Q: A phenylalanine sits on an exposed strand of the target, a YigZ family protein. How does the starting design, a 76-residue minibinder, meet it?

Target: MAVFEPYLVPAADAGFEEEIKKSRFITYLAHTASIEAAKAFVQQIKTKHSDARHNCWAFVAGRPSDSMMWGFSDDGEPSGTAGKPILAQLTGCGVGEITAVVTRYSGGIKLGTGGLVKAYGGGVQQALTVLQTKEKIITSELSLSCEYNQVSLVETLLTEYSGIQLHAEYGHQVDMILELDNRDVEAFSAKLKNRSGGRIIPTSDLDK

Starting binder: QDEILPGAEELTPDEFLSLLFDLFLDSDDDDDDDEFDVDFFFRFLRFLYRIFGNHDLRFFVERDDDGKYDFYFMPR

Computed backbone of the complex, before any changes:
Amino acid sequence: MAVFEPYLVPAADAGFEEEIKKSRFITYLAHTASIEAAKAFVQQIKTKHSDARHNCWAFVAGRPSDSMMWGFSDDGEPSGTAGKPILAQLTGCGVGEITAVVTRYSGGIKLGTGGLVKAYGGGVQQALTVLQTKEKIITSELSLSCEYNQVSLVETLLTEYSGIQLHAEYGHQVDMILELDNRDVEAFSAKLKNRSGGRIIPTSDLDK
Amino acid sequence: QDEILPGAEELTPDEFLSLLFDLFLDSDDDDDDDEFDVDFFFRFLRFLYRIFGNHDLRFFVERDDDGKYDFYFMPR
Repeated sequence: MAVFEPYLVPAADAGFEEEIKKSRFITYLAHTASIEAAKAFVQQIKTKHSDARHNCWAFVAGRPSDSMMWGFSDDGEPSGTAGKPILAQLTGCGVGEITAVVTRYSGGIKLGTGGLVKAYGGGVQQALTVLQTKEKIITSELSLSCEYNQVSLVETLLTEYSGIQLHAEYGHQVDMILELDNRDVEAFSAKLKNRSGGRIIPTSDLDK
Repeated sequence: QDEILPGAEELTPDEFLSLLFDLFLDSDDDDDDDEFDVDFFFRFLRFLYRIFGNHDLRFFVERDDDGKYDFYFMPR
């Protein structure tokens, strides 16, 4: 089980365009962190290419290896000739949270089912070779209360763990909500407790 | 109920495969002039069958504004 293991996601859009037997195939790749985001991206491309007969697509909505949150569409191409080859490229590339859309402008020459499979899959394969990726870190929220003179201790330690402060409320004490890598929660909490003489004990959403 | 896919209909594996087969039989009148390829279609079904055999999945179908089908898979 790798629920907390980081995984690769797109860092930027990527694309590829080619002409095959007078048909123009335009491939778009984007980072889409949810099914809703994937559908929105598909619609964005369909709007951009509203005069194209086919805007075929597939997505992997989550983690690349164990997430089976997939979708695809042949968008008017023969069943299995577009969406499936696109999906196959995405599921095989080791990148999650990714949507591919391939727009086709037909040039009046038939490609056949084999030709379509090669065109749709091949375009995605080419776009993937230039895709920049980044590591997605799985994070948790920690809550704590500290004295005003302890804020810089918390901030310094948080920076050491590359975490971020989501919120701070200043009352009798400072109530803070932090975000950091799940894998670091135990070590961070122990070190903060140690450096505060036992006075700061964070509560994690993982403890629930 | 299914807020992720509010316009989609969940299908059993058999219903999902049956829909794909019906779509294959009903339509190849698309503007791109490509012909049906029976051998390719059965390879596509075989691919899906391996997915069914290897995973515990829920299957969904949704019709888009043009009446075309979009397909979704997610873990149970």

A: The binder's second strand pairs with the strand carrying that residue, target Phe72, while its second helix lies against neighbouring loops and helices. All structures and binding outcomes here are computed, with no experimental measurement behind them. Each candidate is compared with the parent, the best design so far.

Q: What does Ser18→Ala/Asp34→Gly/Lys68→Asn do to the binder?

A: Predicted affinity is about the same, so the parent stays. On the second strand, Lys68 forms a salt bridge with target Asp75 and touches Gly76, whereas Asn68 only rests against Asp75. Binder positions 18 and 34 make little or no contact. The salt bridge seems dispensable, at least in this combination.

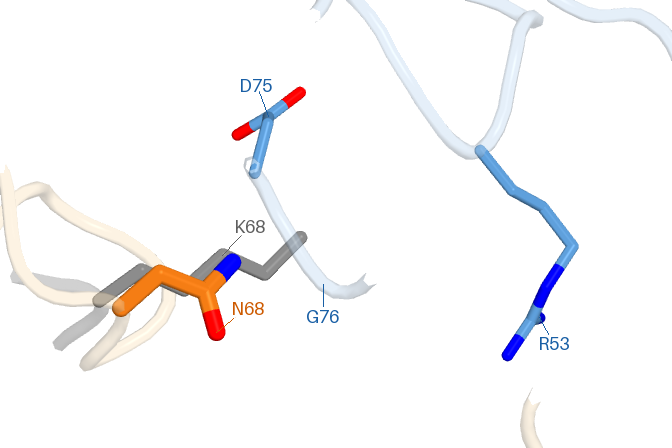
Lys68→Asn near target Arg53, Asp75 and Gly76, with the old side chain gray, the new one orange and target residues blue. These views use one predicted model apiece and draw its polar contacts as dashes; only those that persist from model to model count as bonds in the text.

Q: And Asp26→Gln, in the first helix?

A: There is no clear predicted gain or loss, and it is not kept. Neither side chain holds a contact with the target, which may explain why removing the charge matters little.

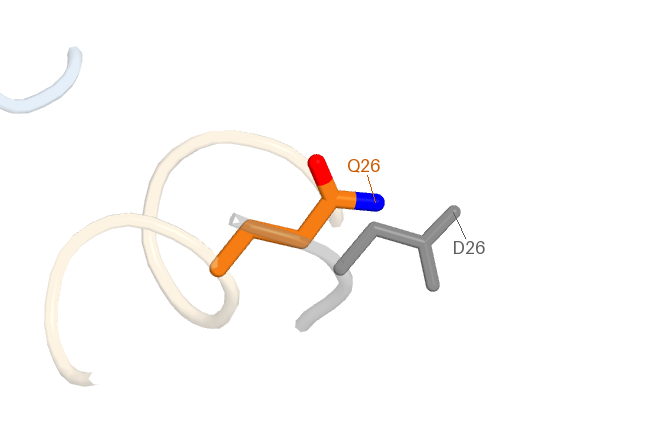
Asp26→Gln, with no target residue close enough to draw.

Q: What about Leu23→Tyr/Asp31→Tyr/Phe40→Ser?

A: Predicted affinity holds level, and the parent remains. In a shifted pose, binder Tyr23 hydrogen-bonds to target Asp74 and Ser79, and the loop residue Tyr31 lies against target Pro78, Lys110 and Leu116. However, Ser40 gives up the phenylalanine's contacts with target Gly80, Thr81, Thr113 and Val117. Gains and losses may cancel.

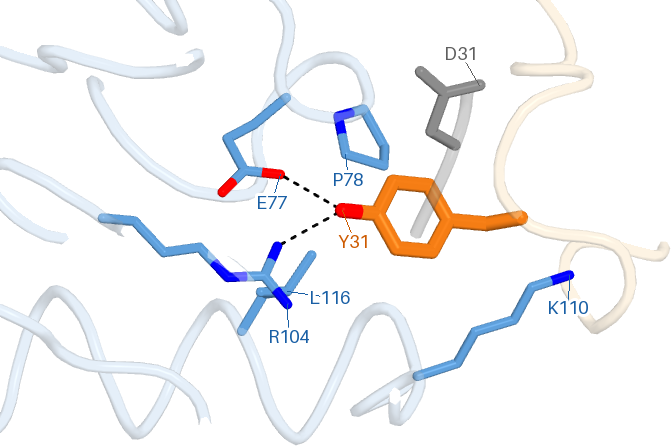
Asp31→Tyr near target Glu77, Pro78, Arg104, Lys110 and Leu116, with the old binder laid onto the new pose.

Q: How does Asp37→Phe/Ile51→Leu/Met74→Val fare?

A: This candidate is expected to be a stronger binder and becomes the parent. In the second helix, Asp37 hydrogen-bonds to target Thr113, whereas Phe37 spreads across Gly80, Thr81, Thr113 and Val117. Leu51 settles against target Met68 and Trp70, which isoleucine only grazes. Val74 loses a backbone hydrogen bond to target Met68. The pose shifts, bringing binder Phe36 onto target Val117 and Lys118. Better nonpolar coverage plausibly helps, but no single substitution can take the credit.

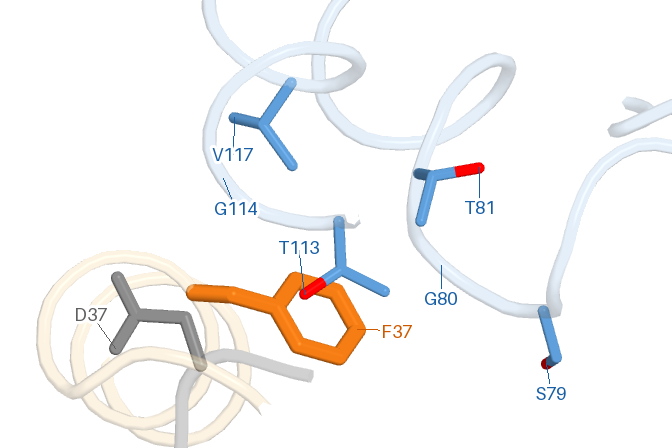
Asp37→Phe near target Gly80, Thr81, Thr113 and Val117, with the old binder laid onto the new pose.

Q: What happens with Phe44→Met?

A: Predicted affinity decreases, so Phe44 stays. From the second helix, its ring contacts target Phe72, Lys84 and Leu87, while methionine retains only Lys84. A slender, flexible chain probably fills this space less well than a broad ring.

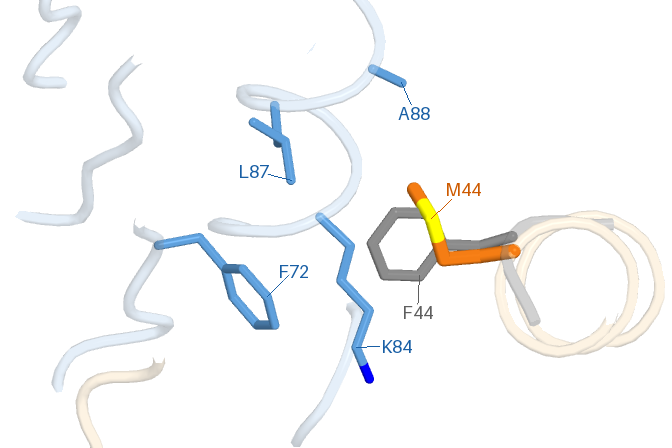
Phe44→Met beside target Phe72, Lys84, Leu87 and Ala88.

Q: And Tyr72→Leu, on the second strand?

A: That is a large predicted loss, and it is dropped. Binder Tyr72 lies against target Lys39, Trp57 and Phe59, but leucine reaches only Phe59. The pose moves, and binder Phe36 leaves target Val117 and Lys118. The tyrosine's fit against the aromatic patch may help position the whole binder.

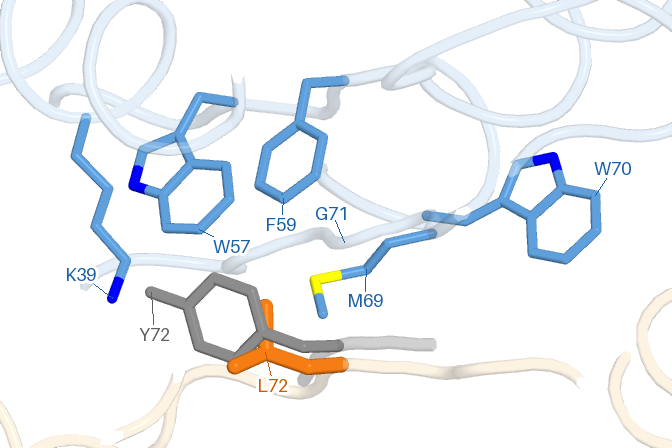
Tyr72→Leu among target residues including Lys39, Trp57 and Phe59.

Q: What comes of Ile4→Tyr/Phe47→Ala/Tyr69→Asn?

A: The candidate is expected to be a weaker binder and is set aside. Alanine removes the contact between Phe47, in the second helix, and target Trp70. Binder position 4 still touches target Ile35, and binder position 69 remains marginal. Losing the ring against Trp70 is a likely cause, though it is not tested alone.

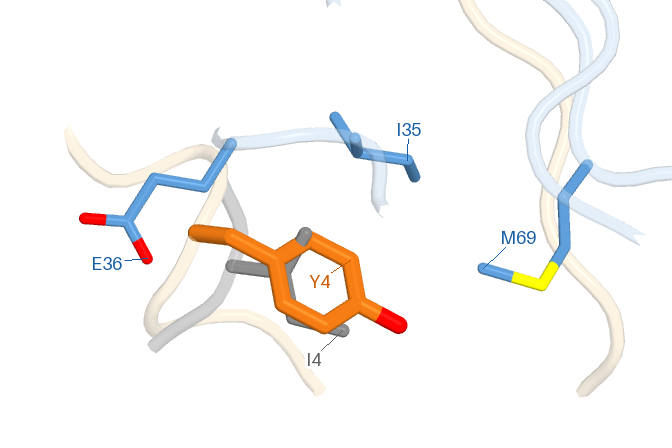
Ile4→Tyr near target Ile35, Glu36 and Met69.

Q: How about Asp33→Gln?

A: Predicted affinity is essentially unchanged, and the parent stands. Charged or neutral, this binder loop residue only brushes target Thr113.

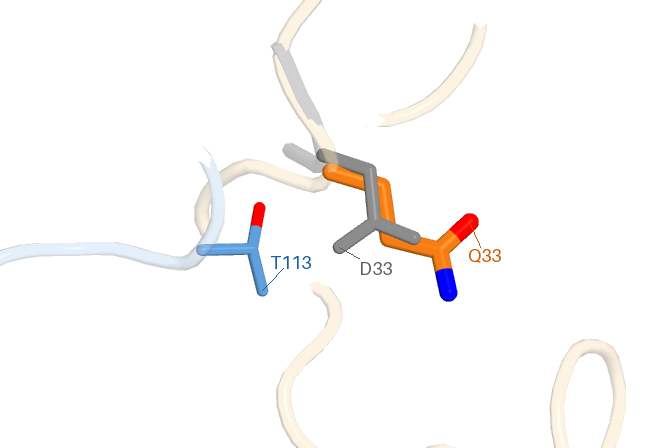
Asp33→Gln beside target Thr113.

Q: What does Ile4→Asn/Asp30→Leu/Phe71→Ile do?

A: Predicted affinity decreases sharply, so none is kept. The local contacts do not explain it: Asn4 still meets target Ile35, binder position 30 stays clear of the target, and Ile71 preserves both packing and backbone pairing with target Phe72. The pose does shift, with binder Phe36, Phe37 and Phe40 each losing contact with part of the site, but which substitution drives this is unclear.

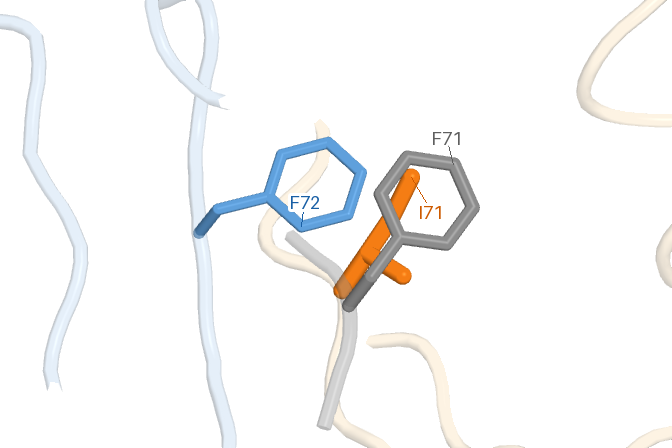
Phe71→Ile beside target Phe72.

Q: And Phe44→Tyr?

A: It gives a predicted loss and is not carried forward. Tyrosine hydrogen-bonds to target Ser79 and touches Gly80, in place of the parent's contacts with target Phe72, Lys84 and Leu87. The hydroxyl may draw the ring toward polar partners, and the new bond apparently does not repay the lost packing.

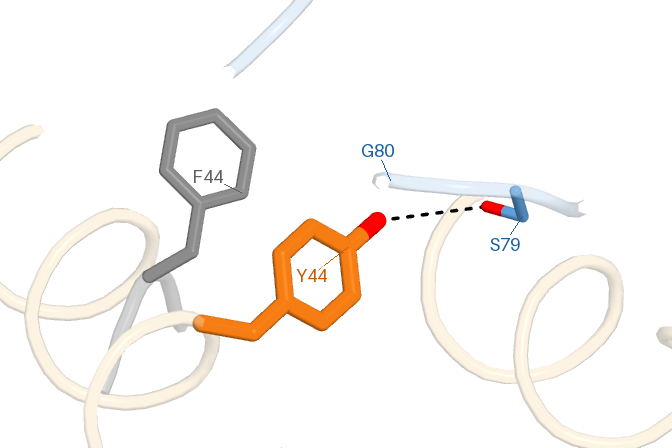
Phe44→Tyr near target Ser79 and Gly80, with the old binder laid onto the new pose.

Q: What about Phe44→Leu?

A: This is expected to be a much weaker binder, so phenylalanine remains. Leucine makes no lasting target contact, and binder Phe37 comes away from target Gly80, Thr81 and Thr113. Together with methionine and tyrosine, this suggests that the position needs both the reach of a ring and a nonpolar tip.

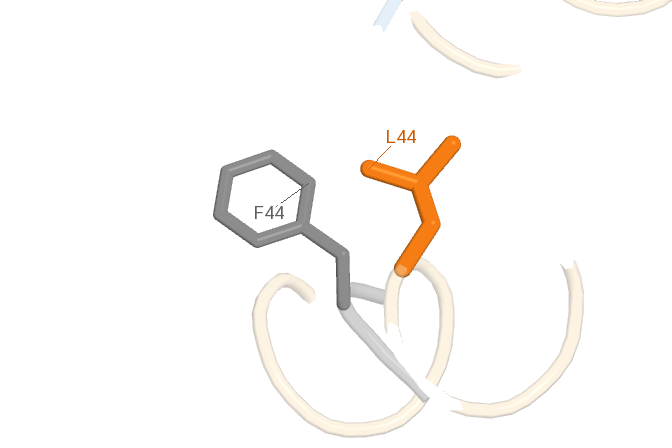
Phe44→Leu, with the old binder laid onto the new pose and no target residue close enough to draw.

Q: How does His55→Phe compare?

A: Predicted affinity is much the same, and histidine stays. Either ring in this binder loop rests on target Met68, so the added hydrophobicity finds no new partner.

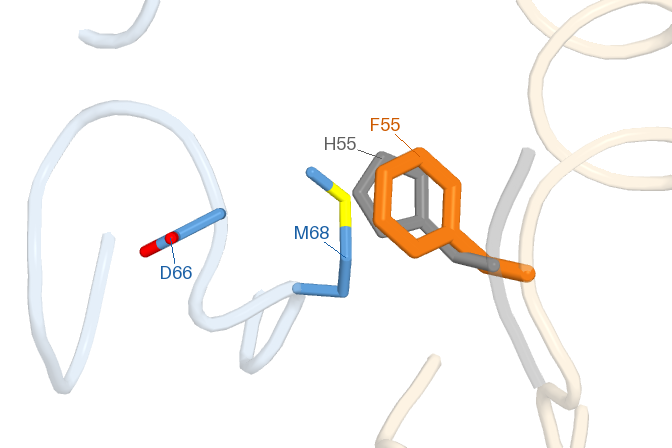
His55→Phe near target Asp66 and Met68.

Q: What happens with Phe41→Asn?

A: Predicted affinity increases, making this the new parent. Phe41, in the second helix, simply leans on target Lys84. Asparagine hydrogen-bonds to that lysine and to the backbone of target Gly80, which it also touches. A small amide seems suited to this polar spot, where glycine leaves the backbone accessible, even though some packing elsewhere is lost.

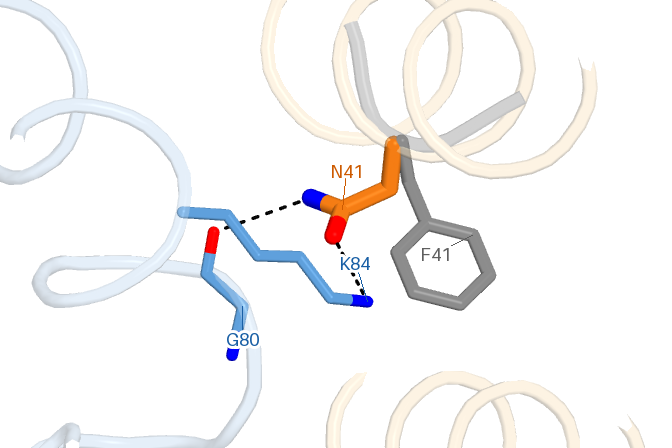
Phe41→Asn beside target Gly80 and Lys84.

Q: And Phe73→Ile?

A: It brings a predicted gain and is carried forward. Both residues pair with the backbone of target Trp70 and pack against that residue. Elsewhere, binder Ser27 picks up target Pro78, while binder Pro75 leaves target Ser67. These contacts do not clearly explain the gain, though isoleucine's general preference for strands might contribute.

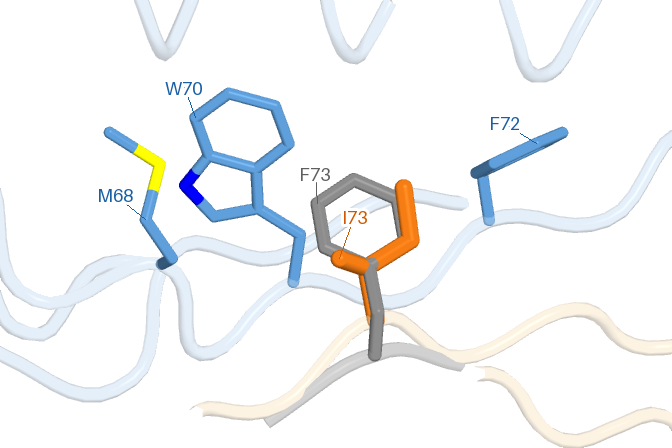
Phe73→Ile near target Met68, Trp70 and Phe72.

Q: What does Ile4→Ala do?

A: The candidate is expected to bind about as well as the parent, which is retained. Even alanine reaches target Ile35 from this loop, so extra bulk appears unnecessary.

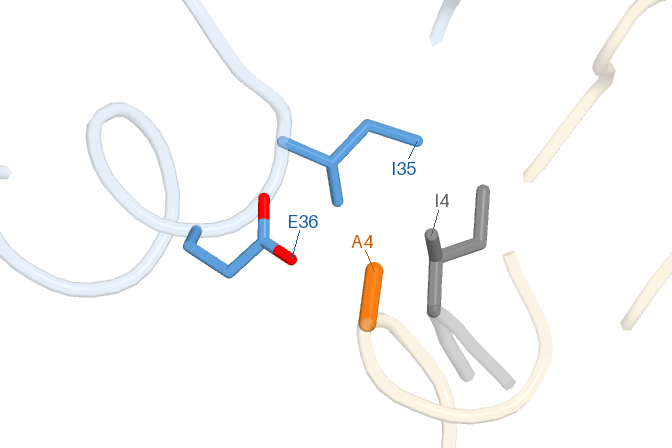
Ile4→Ala beside target Ile35 and Glu36.

Q: And Leu57→Tyr, on the first strand?

A: Predicted affinity decreases, and leucine stays. Leu57 sits against target Met68, whereas tyrosine only skims Asp66, Ser67 and Met68. The larger, more polar side chain may be unable to settle in the same place.

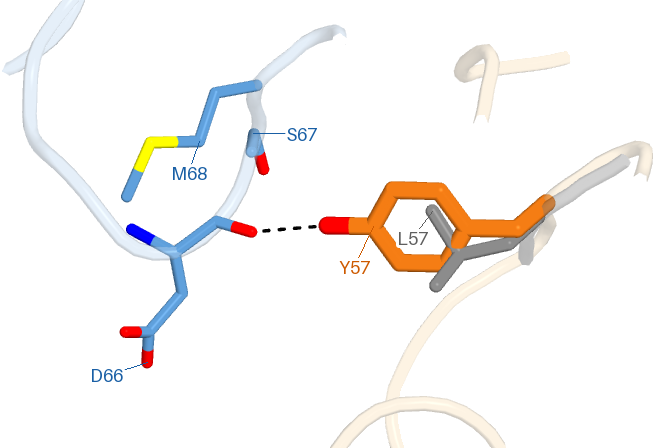
Leu57→Tyr near target Asp66, Ser67 and Met68.

Q: Which design comes out best overall?

A: The one carrying Asp37→Phe/Phe41→Asn/Ile51→Leu/Phe73→Ile/Met74→Val: QDEILPGAEELTPDEFLSLLFDLFLDSDDDDDDDEFFVDFNFRFLRFLYRLFGNHDLRFFVERDDDGKYDFYIVPR

It is expected to be a much stronger binder than the starting design, and its interface is predicted with confidence.

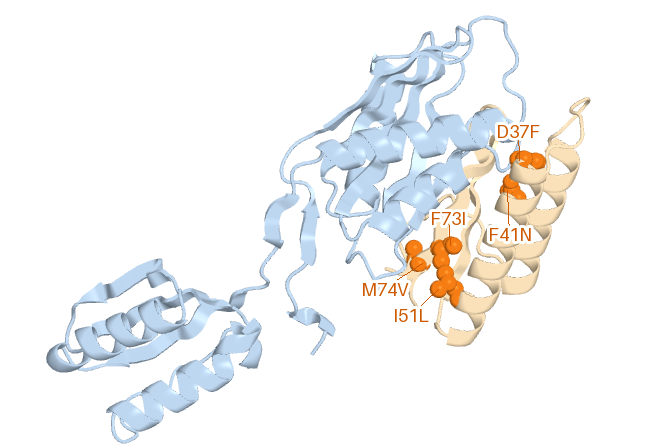
The whole final complex, with the target pale blue, the binder pale orange and side chains that differ from the start as orange spheres.

Q: So what does this target want from a binder?

A: The predictions favor a paired strand with a closely packed helix beside it. On the strand, binder Phe71 and Ile73 make backbone hydrogen bonds to target Phe72 and Trp70, with isoleucine preferred over phenylalanine at 73. Between them, binder Tyr72 supplies an aromatic ring for target Trp57 and Phe59.

On the helix, they favor Phe44 against target Phe72, Lys84 and Leu87, and the small, polar Asn41 for target Gly80 and Lys84. Binder Phe36, Phe37 and Phe40 cover the surface around target Thr81 and Val117, while binder Phe47 and Leu51 cover target Trp70, although their individual contributions are not isolated.

The predictions argue against methionine, leucine or tyrosine at binder position 44, leucine at 72 and tyrosine at 57. Combinations that remove the rings at 47 or 71 also fare poorly, and the single loop substitutions at 4, 33 and 55 offer no clear predicted gain.